# Mutations in an antibody Fv modeled against an archaeal protein

The target was the dinitrogenase iron-molybdenum cofactor biosynthesis domain-containing protein from a Candidatus Bathyarchaeota archaeon.

Target sequence (residues unprefixed): MSKIRIAVPTKGDRGMRDNVADVFARAPTFTIIDLVDGKAKEVRVEENTASSLKQGTGPIVAKSLTDMGVDVVVAGELGPGATTLLEMSGIKAIRVAPGVKVSEAVRRALDELGSTQ

Starting Fv (heavy chain H:, light chain L:, each numbered sequentially): VH: QVQLVQSGAEVKKTGSSVKVSCKASGYNMFLTDMHWVRQAPGQALEWMGHFEPSQGTPKYNDKFKGRVTLTVDRSMSTAYMELSSLRSEDTAMYYCKTYYRGREYWGQGTMVTVSS VL: DIVMTQSPDSLAVSLGERATINCKSSQSLLDSDLQNLFLTWYQQKPGQPPKLLIYWASFRESGVPDRFSGSGSGTDFTLTISSLQAEDVAVYYCQNTLGLTYTFGQGTKVEIK

This is the structural model for those sequences.
């Protein structure tokens, strides 16, 4: 039984139907998907309290994701800094086009993870 | 417990190749990148490159262009660094390194000595 | 490539006194969207792999004593050991970890005076 927790930076609270945010660290929300054997068993939306911070946004987002046990982030835009931030947190980064549905981001992640397993 | 265990010391002649292994245990190595860093005696640390197992893609420091090959054996949970066309200046301690769950883990190092 | 320059090359400090190591990068290590400084400090003792002390300029790794602290902005960074202990004799390296290049400084050797 394979368990993977995915976080997707999102624009709102529409779960799988929401859209991937244009930005990572300042996205309004993170949609958290628990995958068991490649199937979404739970979907929840978490407010990103770091989105309004004037300082320390990256480290606080990284700590939040690590504390939630996130394994993978699927995001639209990830520069070298965001990529390294996630890597140093032990979180795999997967890129998708900004604005796609969360359901499409999850499918893309499953394809990438399945191609190596 | 997360652990990176490297292969033993190597003595090589100039012009040959060396392949250093790094066996990962205690975590899923396919969710993290494996970095390789070397250090010649008395010298600074030098980043050689990294390999992302889930994508099967390496990225190299251009200084080593064409001489370094990074690979992963998925069935053995082992990363490899191969350095070809060895020169005496390649004498160094070679390390593997990864990040897992907000922590950094290093292999114990592999001394490679290159002589003519 | 981002060049990392440490000063001094070596430093002798009496037990219990403050040790200060500087690191300068040729380009800013600030990611303004993340509001993060991608500078890492390592400690290395002979025959051992480097040990992570400080990441993101000022965050202590788990298990690192409070006497170690990091600070800096943009291109200028400082590692401080507030009260040097015998076990702190080592070489200290800064590293650019912004993700374009991963260059190390040349190292600073810290000894007891």
């Amino acid at each position: 039984m394979s368990k993977i927790r995915i976080a997707v930076p999102t624009k709102g609270d529409r779960g799988m139907r929401d859209n991937v945010a244009d930005v990572f660290a300042r996205a309004p929300t993170f949609t958290i998907i628990d995958l068991v054997d490649g199937k979404a068993k739970e979907v929840r939306v978490e407010e990103n309290t770091a989105s309004s911070l004037k300082q320390g946004t990256g480290p606080i987002v990284a700590k939040s994701l690590t504390d939630m046990g996130v394994d993978v982030v699927v995001a639209g835009e990830l520069g070298p800094g965001a990529t390294t931030l996630l890597e140093m947190s032990g979180i795999k980064a997967i890129r998708v086009a900004p604005g796609v549905k969360v359901s499409e981001a999850v499918r893309r992640a499953l394809d990438e993870l399945g191609s190596t397993q | 417990q997360v652990q990176l265990v490297q292969s033993g010391a190597e003595v090589k002649k100039t012009g040959s190749s060396v392949k250093v292994s790094c066996k990962a245990s205690g975590y899923n190595m396919f969710l993290t990148d494996m970095h390789w860093v070397r250090q010649a005696p008395g010298q600074a640390l030098e980043w050689m490159g990294h390999f992302e197992p889930s994508q099967g893609t390496p990225k190299y420091n251009d200084k080593f262009k064409g001489r370094v090959t990074l690979t992963v054996d998925r069935s053995m949970s082992t990363a490899y660094m191969e350095l070809s066309s060895l020169r005496s200046e390649d004498t160094a301690m070679y390390y593997c390194k990864t990040y897992y769950r907000g922590r950094e883990y290093w292999g114990q190092g592999t001394m490679v000595t290159v002589s003519s | 490539d981002i060049v990392m320059t440490q000063s001094p090359d070596s430093l002798a400090v009496s037990l219990g006194e403050r040790a200060t190591i500087n690191c300068k990068s040729s380009q800013s290590l600030l990611d303004s969207d993340l509001q993060n400084l991608f500078l890492t400090w390592y400690q290395q003792k002979p025959g051992q792999p480097p040990k992570l002390l400080i990441y993101w300029a000022s965050f202590r790794e788990s298990g690192v004593p409070d006497r170690f602290s990091g600070s800096g902005s943009g291109t200028d960074f400082t590692l401080t050991i507030s009260s040097l202990q015998a076990e702190d004799v080592a070489v200290y390296y800064c590293q650019n970890t912004l993700g374009l290049t991963y260059t190390f400084g040349q190292g600073t050797k810290v000894e007891i005076k």

All structures were computed, so every effect on binding is a prediction rather than a measurement.

## Mutant 1: L:T40A/L:Y55H

L:T40A/L:Y55H ranked far worse than the starting design. L:T40 in CDR-L1 and L:Y55 in the framework had only grazed M88, yet the mutant could not be placed reliably on the target. Such light contacts did not explain the loss, though either residue may have supported neighboring loops.

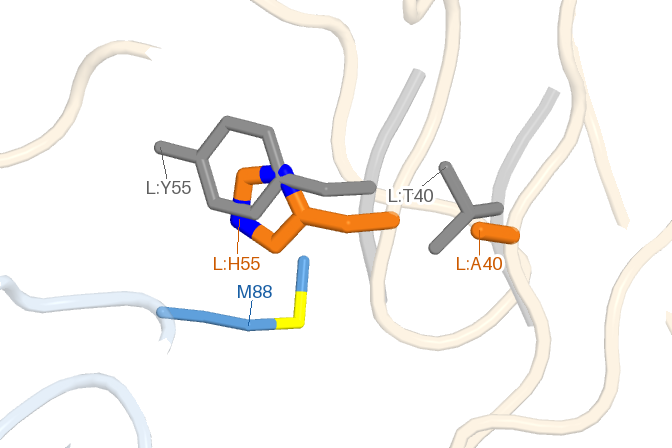
L:Y55H and L:T40A near M88, with old side chains gray, new ones orange and target residues blue. Each close-up shows one of several predicted models, with close polar atoms joined by dashes; the text follows the consensus of the predictions, so the two can differ.

## Mutant 2: H:E52D

H:E52D was predicted to be helpful and became the best design so far. In CDR-H2, glutamate had formed a salt bridge with K92 while lying close to the like-charged E112. The shorter aspartate kept the bridge without that close approach, probably relieving repulsion.

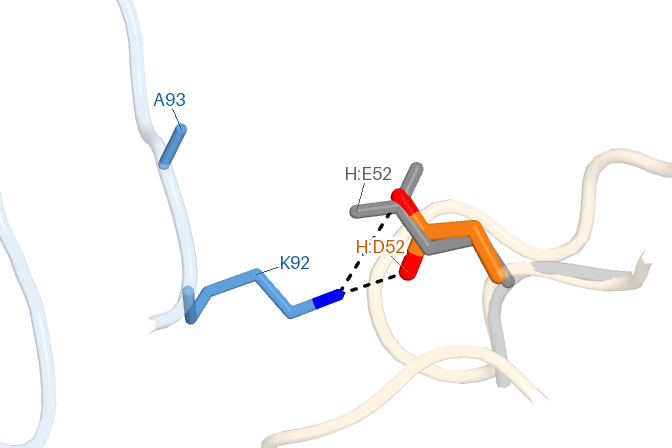
H:E52D with K92 and A93.

## Mutant 3: L:L34N/L:T97N

Predicted binding was stronger with L:L34N/L:T97N, and both mutations were carried forward. L:N34 in CDR-L1 kept the backbone hydrogen bond to G58 and the packing against A82 and L85, but no longer packed against G58 or G81. L:N97 in CDR-L3 met M88, as threonine had.

Nearby, L:N36 gained contact with L85 and L:F38 with M88. The loop may have settled better against this helix, although neither mutation could be credited alone.

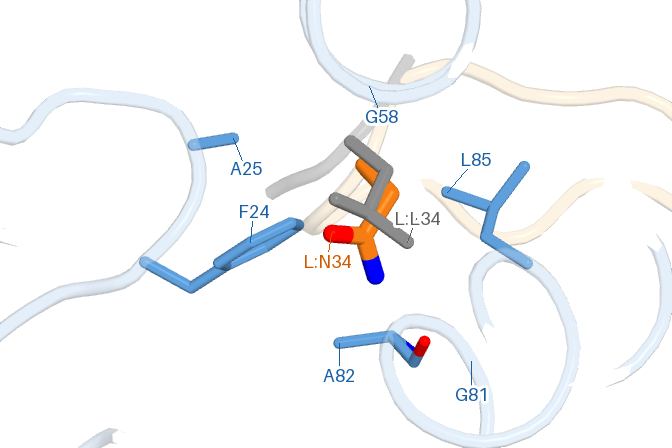
L:L34N with G58, G81, A82 and L85.

## Mutant 4: H:G102L

H:G102L was expected to hurt and was not kept. The CDR-H3 backbone still hydrogen-bonded to S89, and leucine added packing against K63, T66 and S89. New hydrogen bonds also joined H:H50 to E87 and H:R101 to S89, but the bond between L:Y55 and K63 disappeared. A bulky side chain here may have disturbed K63 or strained a loop suited to glycine.

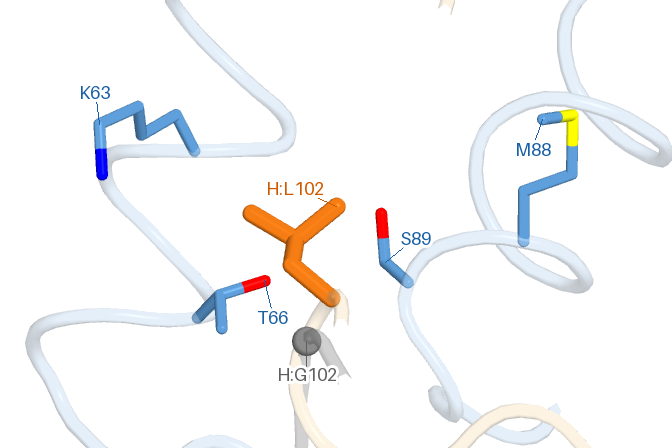
H:G102L with K63, T66, M88 and S89.

## Mutant 5: L:D31Y/L:W56I

L:D31Y/L:W56I ranked far below the best design so far and yielded no dependable model of the complex. L:D31 in CDR-L1 had only brushed G81 and A82, whereas L:W56 in CDR-L2 had covered P59, A62, L85 and M88. Isoleucine probably could not span that hydrophobic patch, though the added tyrosine may also have interfered.

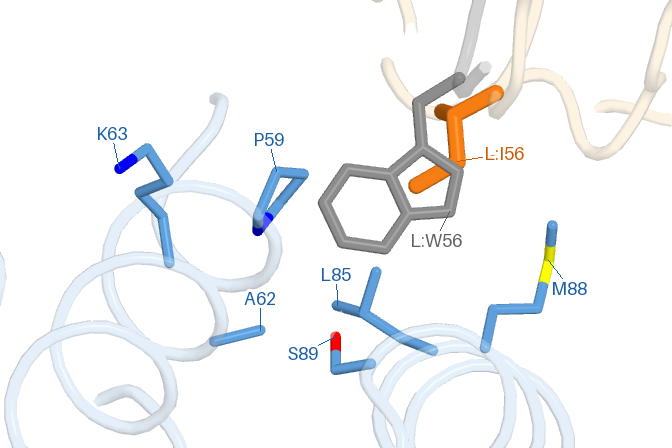
L:W56I with P59, A62, L85 and M88.

## Mutant 6: H:Y99L/L:N34G

H:Y99L/L:N34G was predicted to be very harmful, leaving the position of the Fv on the target uncertain. The mutations removed the CDR-H3 ring that lay against E87 and M88 and the CDR-L1 side chain that met A82 and L85. Glycine could also have loosened the backbone that bonded to G58. These possible causes could not be separated.

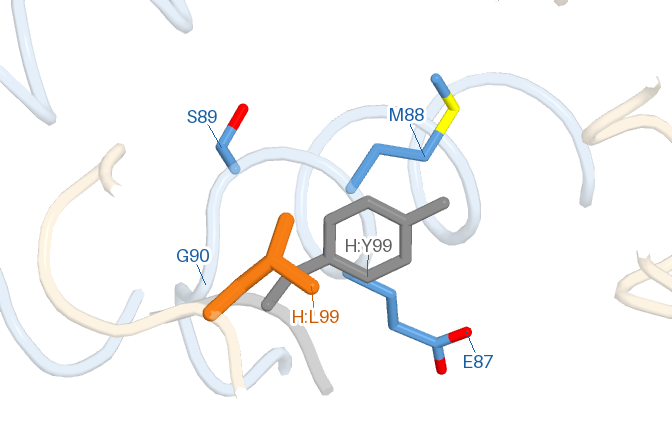
H:Y99L with E87, M88, S89 and G90.

## Mutant 7: H:S54L/L:Q35D

H:S54L/L:Q35D ranked better and became the best design so far. In CDR-H2, serine's hydrogen bond to K92 was traded for leucine packing against K92, I94, L113 and T116. In CDR-L1, L:D35 stayed against Q55 and G56 and still bonded to the G56 backbone, but lost glutamine's bonds to the K54 and Q55 backbones.

Covering the nonpolar surface around I94 and L113 was a plausible source of the gain, but neither mutation was tried alone.

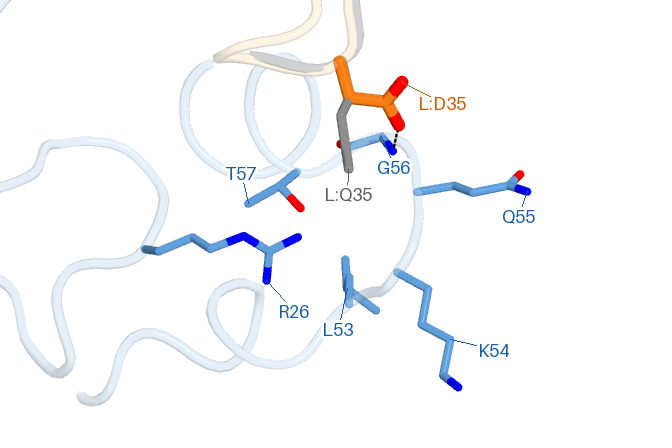
L:Q35D with K54, Q55, G56 and T57.

## Mutant 8: H:D52S/H:Y99F

Predicted binding weakened with H:D52S/H:Y99F. H:S52 replaced the salt bridge to K92 with a neutral hydrogen bond, while H:F99 packed against E87 and M88 as tyrosine had. Losing the charge pair was the more evident explanation, though the missing tyrosine hydroxyl could have mattered too.

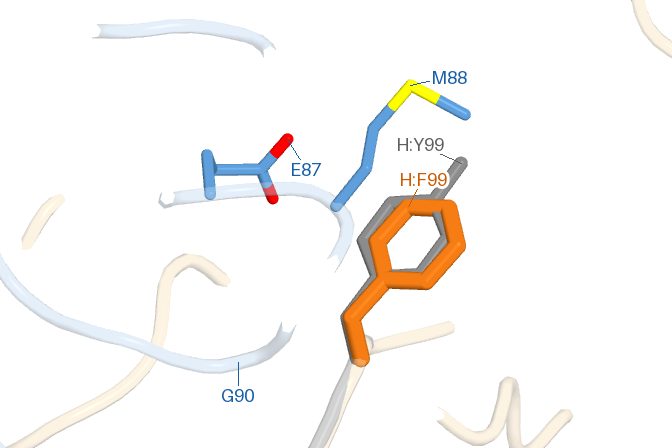
H:Y99F with E87, M88 and G90.

## Mutant 9: H:Y99M/L:D35E

H:Y99M/L:D35E ranked worse than the best design so far. The longer L:E35 reproduced aspartate's contacts with Q55 and G56. H:M99 remained on M88 but left E87 for S89 and G90, and L:Y55 lost its hydrogen bond to K63. A flexible methionine may have supported this region less well than tyrosine, although the paired mutation left that uncertain.

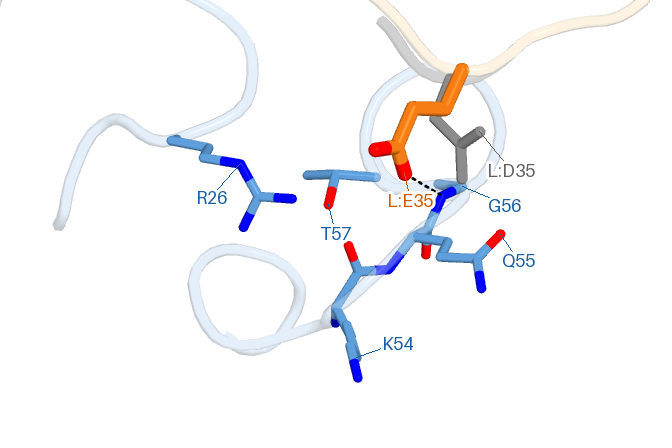
L:D35E with K54, Q55, G56 and T57.

## Mutant 10: H:L31Q/H:L54H

H:L31Q/H:L54H was expected to hurt considerably. In CDR-H1, leucine had packed against D71, whereas glutamine only skimmed D71 and K92. H:H54 hydrogen-bonded to E112 and still met K92 and T116, but gave up I94 and L113. The salt bridge from H:D33 to K92 also vanished. The new polar contact apparently did not make up for the lost packing and charge pairing.

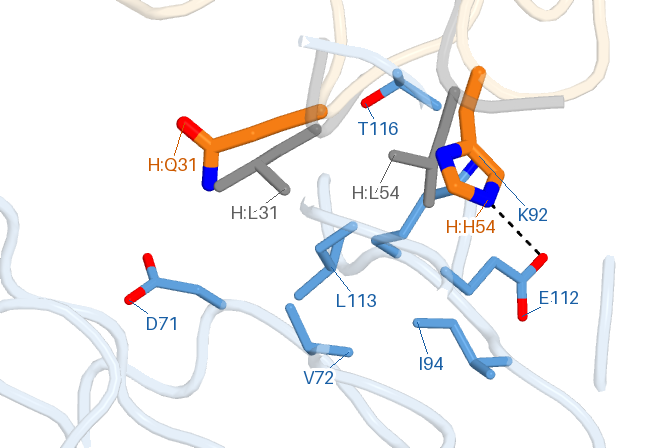
H:L54H and H:L31Q with D71, K92, I94, E112 and L113.

## Mutant 11: H:F30P/H:L31Y

With H:F30P/H:L31Y, predicted binding was weaker. Position H:30 stayed at the fringe of K92, while H:Y31 left D71 to pack against I4, V72 and L113. L:F59 also lost contact with K63. Proline may have distorted CDR-H1, or the larger tyrosine may have shifted the Fv, offsetting the new hydrophobic contacts.

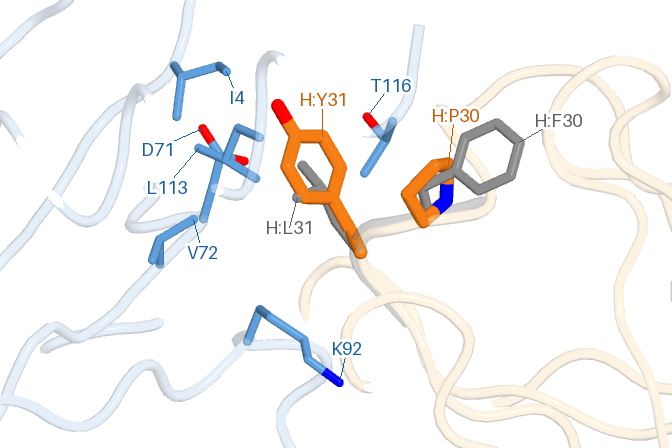
H:L31Y and H:F30P with I4, D71, V72, K92 and L113.

## Mutant 12: H:T32W/L:D35H

H:T32W/L:D35H was predicted to be harmful. In CDR-H1, H:W32 packed against G90 and bonded to its backbone, where threonine had hardly reached the target. L:H35 exchanged the G56 hydrogen bond for bonds to R26, T57 and the K54 backbone. H:L31, H:L54 and H:R101 gained contacts as well. This richer interface did not explain the poorer rank.

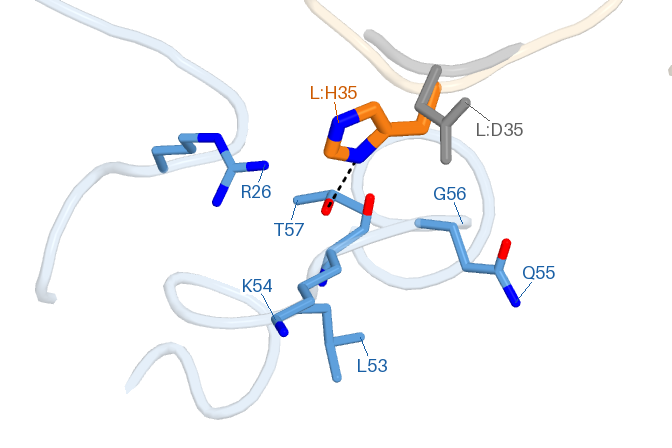
L:D35H with R26, K54, Q55, G56 and T57.

## Mutant 13: H:F30V

H:F30V was predicted to be harmless but offered no clear gain, so phenylalanine was retained. Valine made only glancing contact with K92 and L113, much as phenylalanine had with K92. The ring therefore seemed dispensable, suggesting that mutant 11 had suffered from proline or H:L31Y instead.

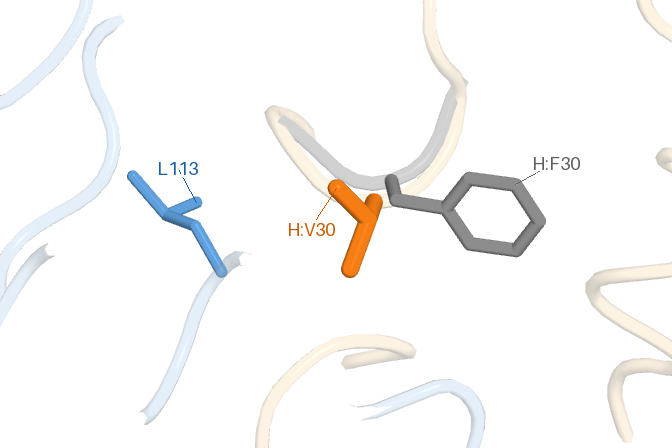
H:F30V with L113.

## Mutant 14: H:D52P/L:F59N

H:D52P/L:F59N ranked far worse. Proline could not form the salt bridge to K92, and in CDR-L2, asparagine made no lasting contact where phenylalanine had rested on P59 and K63. H:D33 also lost its bridge to K92, H:L54 left I94 and L:F38 left M88. New hydrogen bonds from H:H50 and L:Y102 to E87 apparently could not offset losses across both chains.

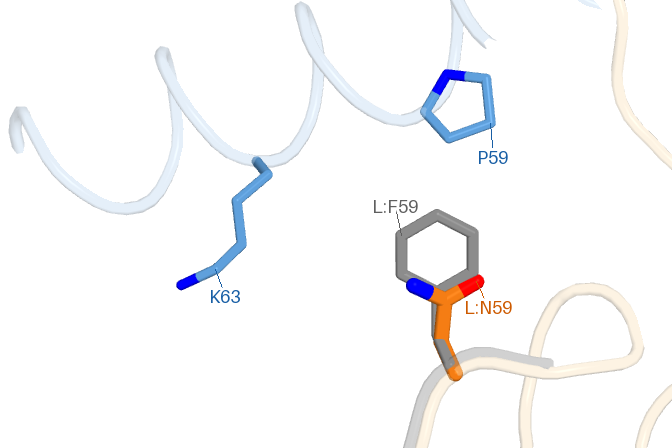
L:F59N with P59 and K63.

## Mutant 15: L:N36V/L:F59Y

L:N36V/L:F59Y left predicted binding about unchanged and was not carried forward. L:V36 in CDR-L1 packed against P59 and L85, as the similarly sized asparagine had. L:Y59 kept an aromatic ring on P59 but lost contact with K63. Both positions seemed to tolerate these replacements, although opposing effects could have canceled.

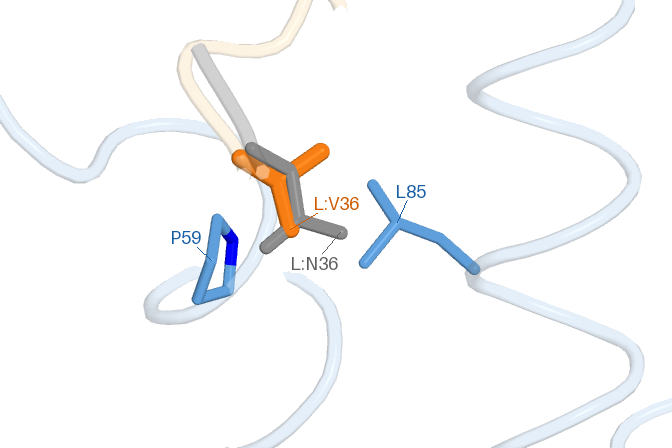
L:N36V with P59 and L85.

## Mutant 16: H:P53M/L:F38Y

Predicted binding fell with H:P53M/L:F38Y. Position H:53 in CDR-H2 remained marginal to K92. L:Y38 in CDR-L1 added a hydrogen bond to the G81 backbone and still packed against G81, T84 and L85, but no longer against M88. L:D31 gained packing against G81, while L:D35 lost it against G56. The hydroxyl may have displaced CDR-L1, or removing proline may have loosened CDR-H2.

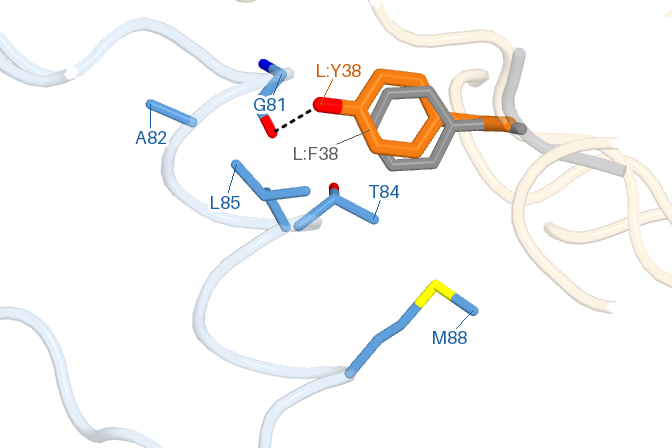
L:F38Y with G81, T84, L85 and M88.

## Mutant 17: L:W56Q

L:W56Q was predicted to be strongly harmful. Glutamine reached P59 but left A62, L85 and M88. Neighboring contacts failed too, as L:N34 left L85, L:N36 left P59 and L:Y55 lost its bond to K63, although H:R101 gained a bond to the G69 backbone. Together with mutant 5, this single mutation suggested that the broad tryptophan ring both covered the hydrophobic patch and organized the residues around it.

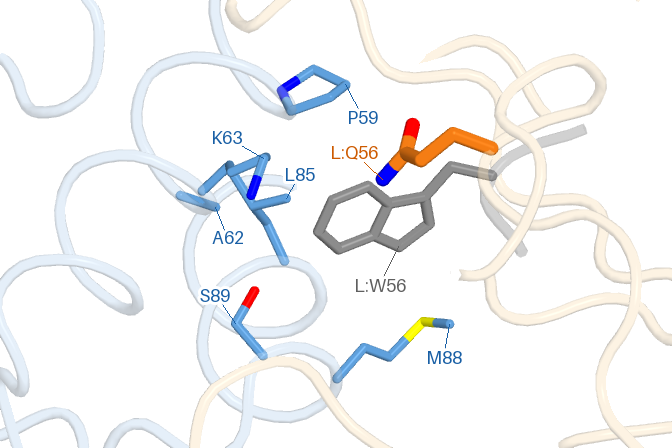
L:W56Q with P59, A62, L85 and M88.

## Final design and the target's preferences

The best design overall was mutant 7, which carried H:E52D/H:S54L/L:L34N/L:Q35D/L:T97N. It ranked far better than the starting design, and its interface was modeled with confidence.

Final sequence: VH: QVQLVQSGAEVKKTGSSVKVSCKASGYNMFLTDMHWVRQAPGQALEWMGHFDPLQGTPKYNDKFKGRVTLTVDRSMSTAYMELSSLRSEDTAMYYCKTYYRGREYWGQGTMVTVSS VL: DIVMTQSPDSLAVSLGERATINCKSSQSLLDSDNDNLFLTWYQQKPGQPPKLLIYWASFRESGVPDRFSGSGSGTDFTLTISSLQAEDVAVYYCQNNLGLTYTFGQGTKVEIK

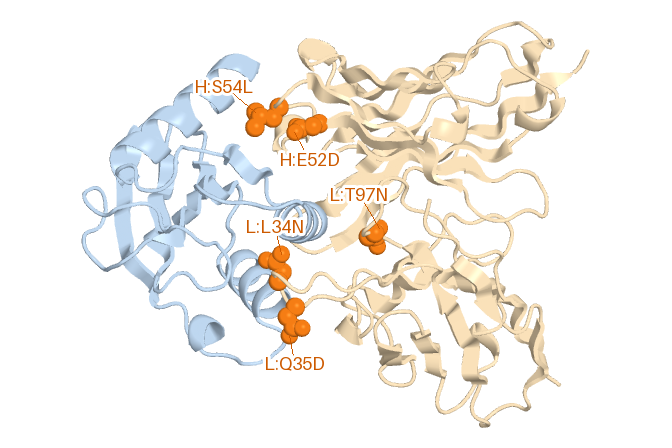
The final complex, with the target pale blue, the Fv pale orange and side chains that differ from the start as orange spheres.

The predictions favored aromatic cover for the helical surface formed by P59, A62, L85 and M88. Tryptophan at L:56 had the clearest support. It was flanked by phenylalanine at L:38, tyrosine at L:55 bonding to K63, and phenylalanine or tyrosine at L:59 on P59. Tyrosine at H:99 lay against E87 and M88, and every mutant replacing it ranked worse, though always with a second mutation.

Around K92, the predictions favored a short acidic side chain at H:52, which paired with the lysine while avoiding E112. H:D33 shared that lysine, and H:R101 paired with D71. Leucine was preferred at H:54, against I94 and L113, and at H:31, although that evidence came from paired mutations. The favored design also had asparagine at L:34, aspartate at L:35 and glycine at H:102, which bonded to the backbone at G58, G56 and S89, respectively.

The predictions argued against shrinking L:W56, removing the charge at H:52, placing a bulky residue at H:102 or exchanging hydrophobic packing for polar contacts. Light contact did not guarantee that a position was safe to mutate, and added hydrogen bonds often accompanied a worse rank.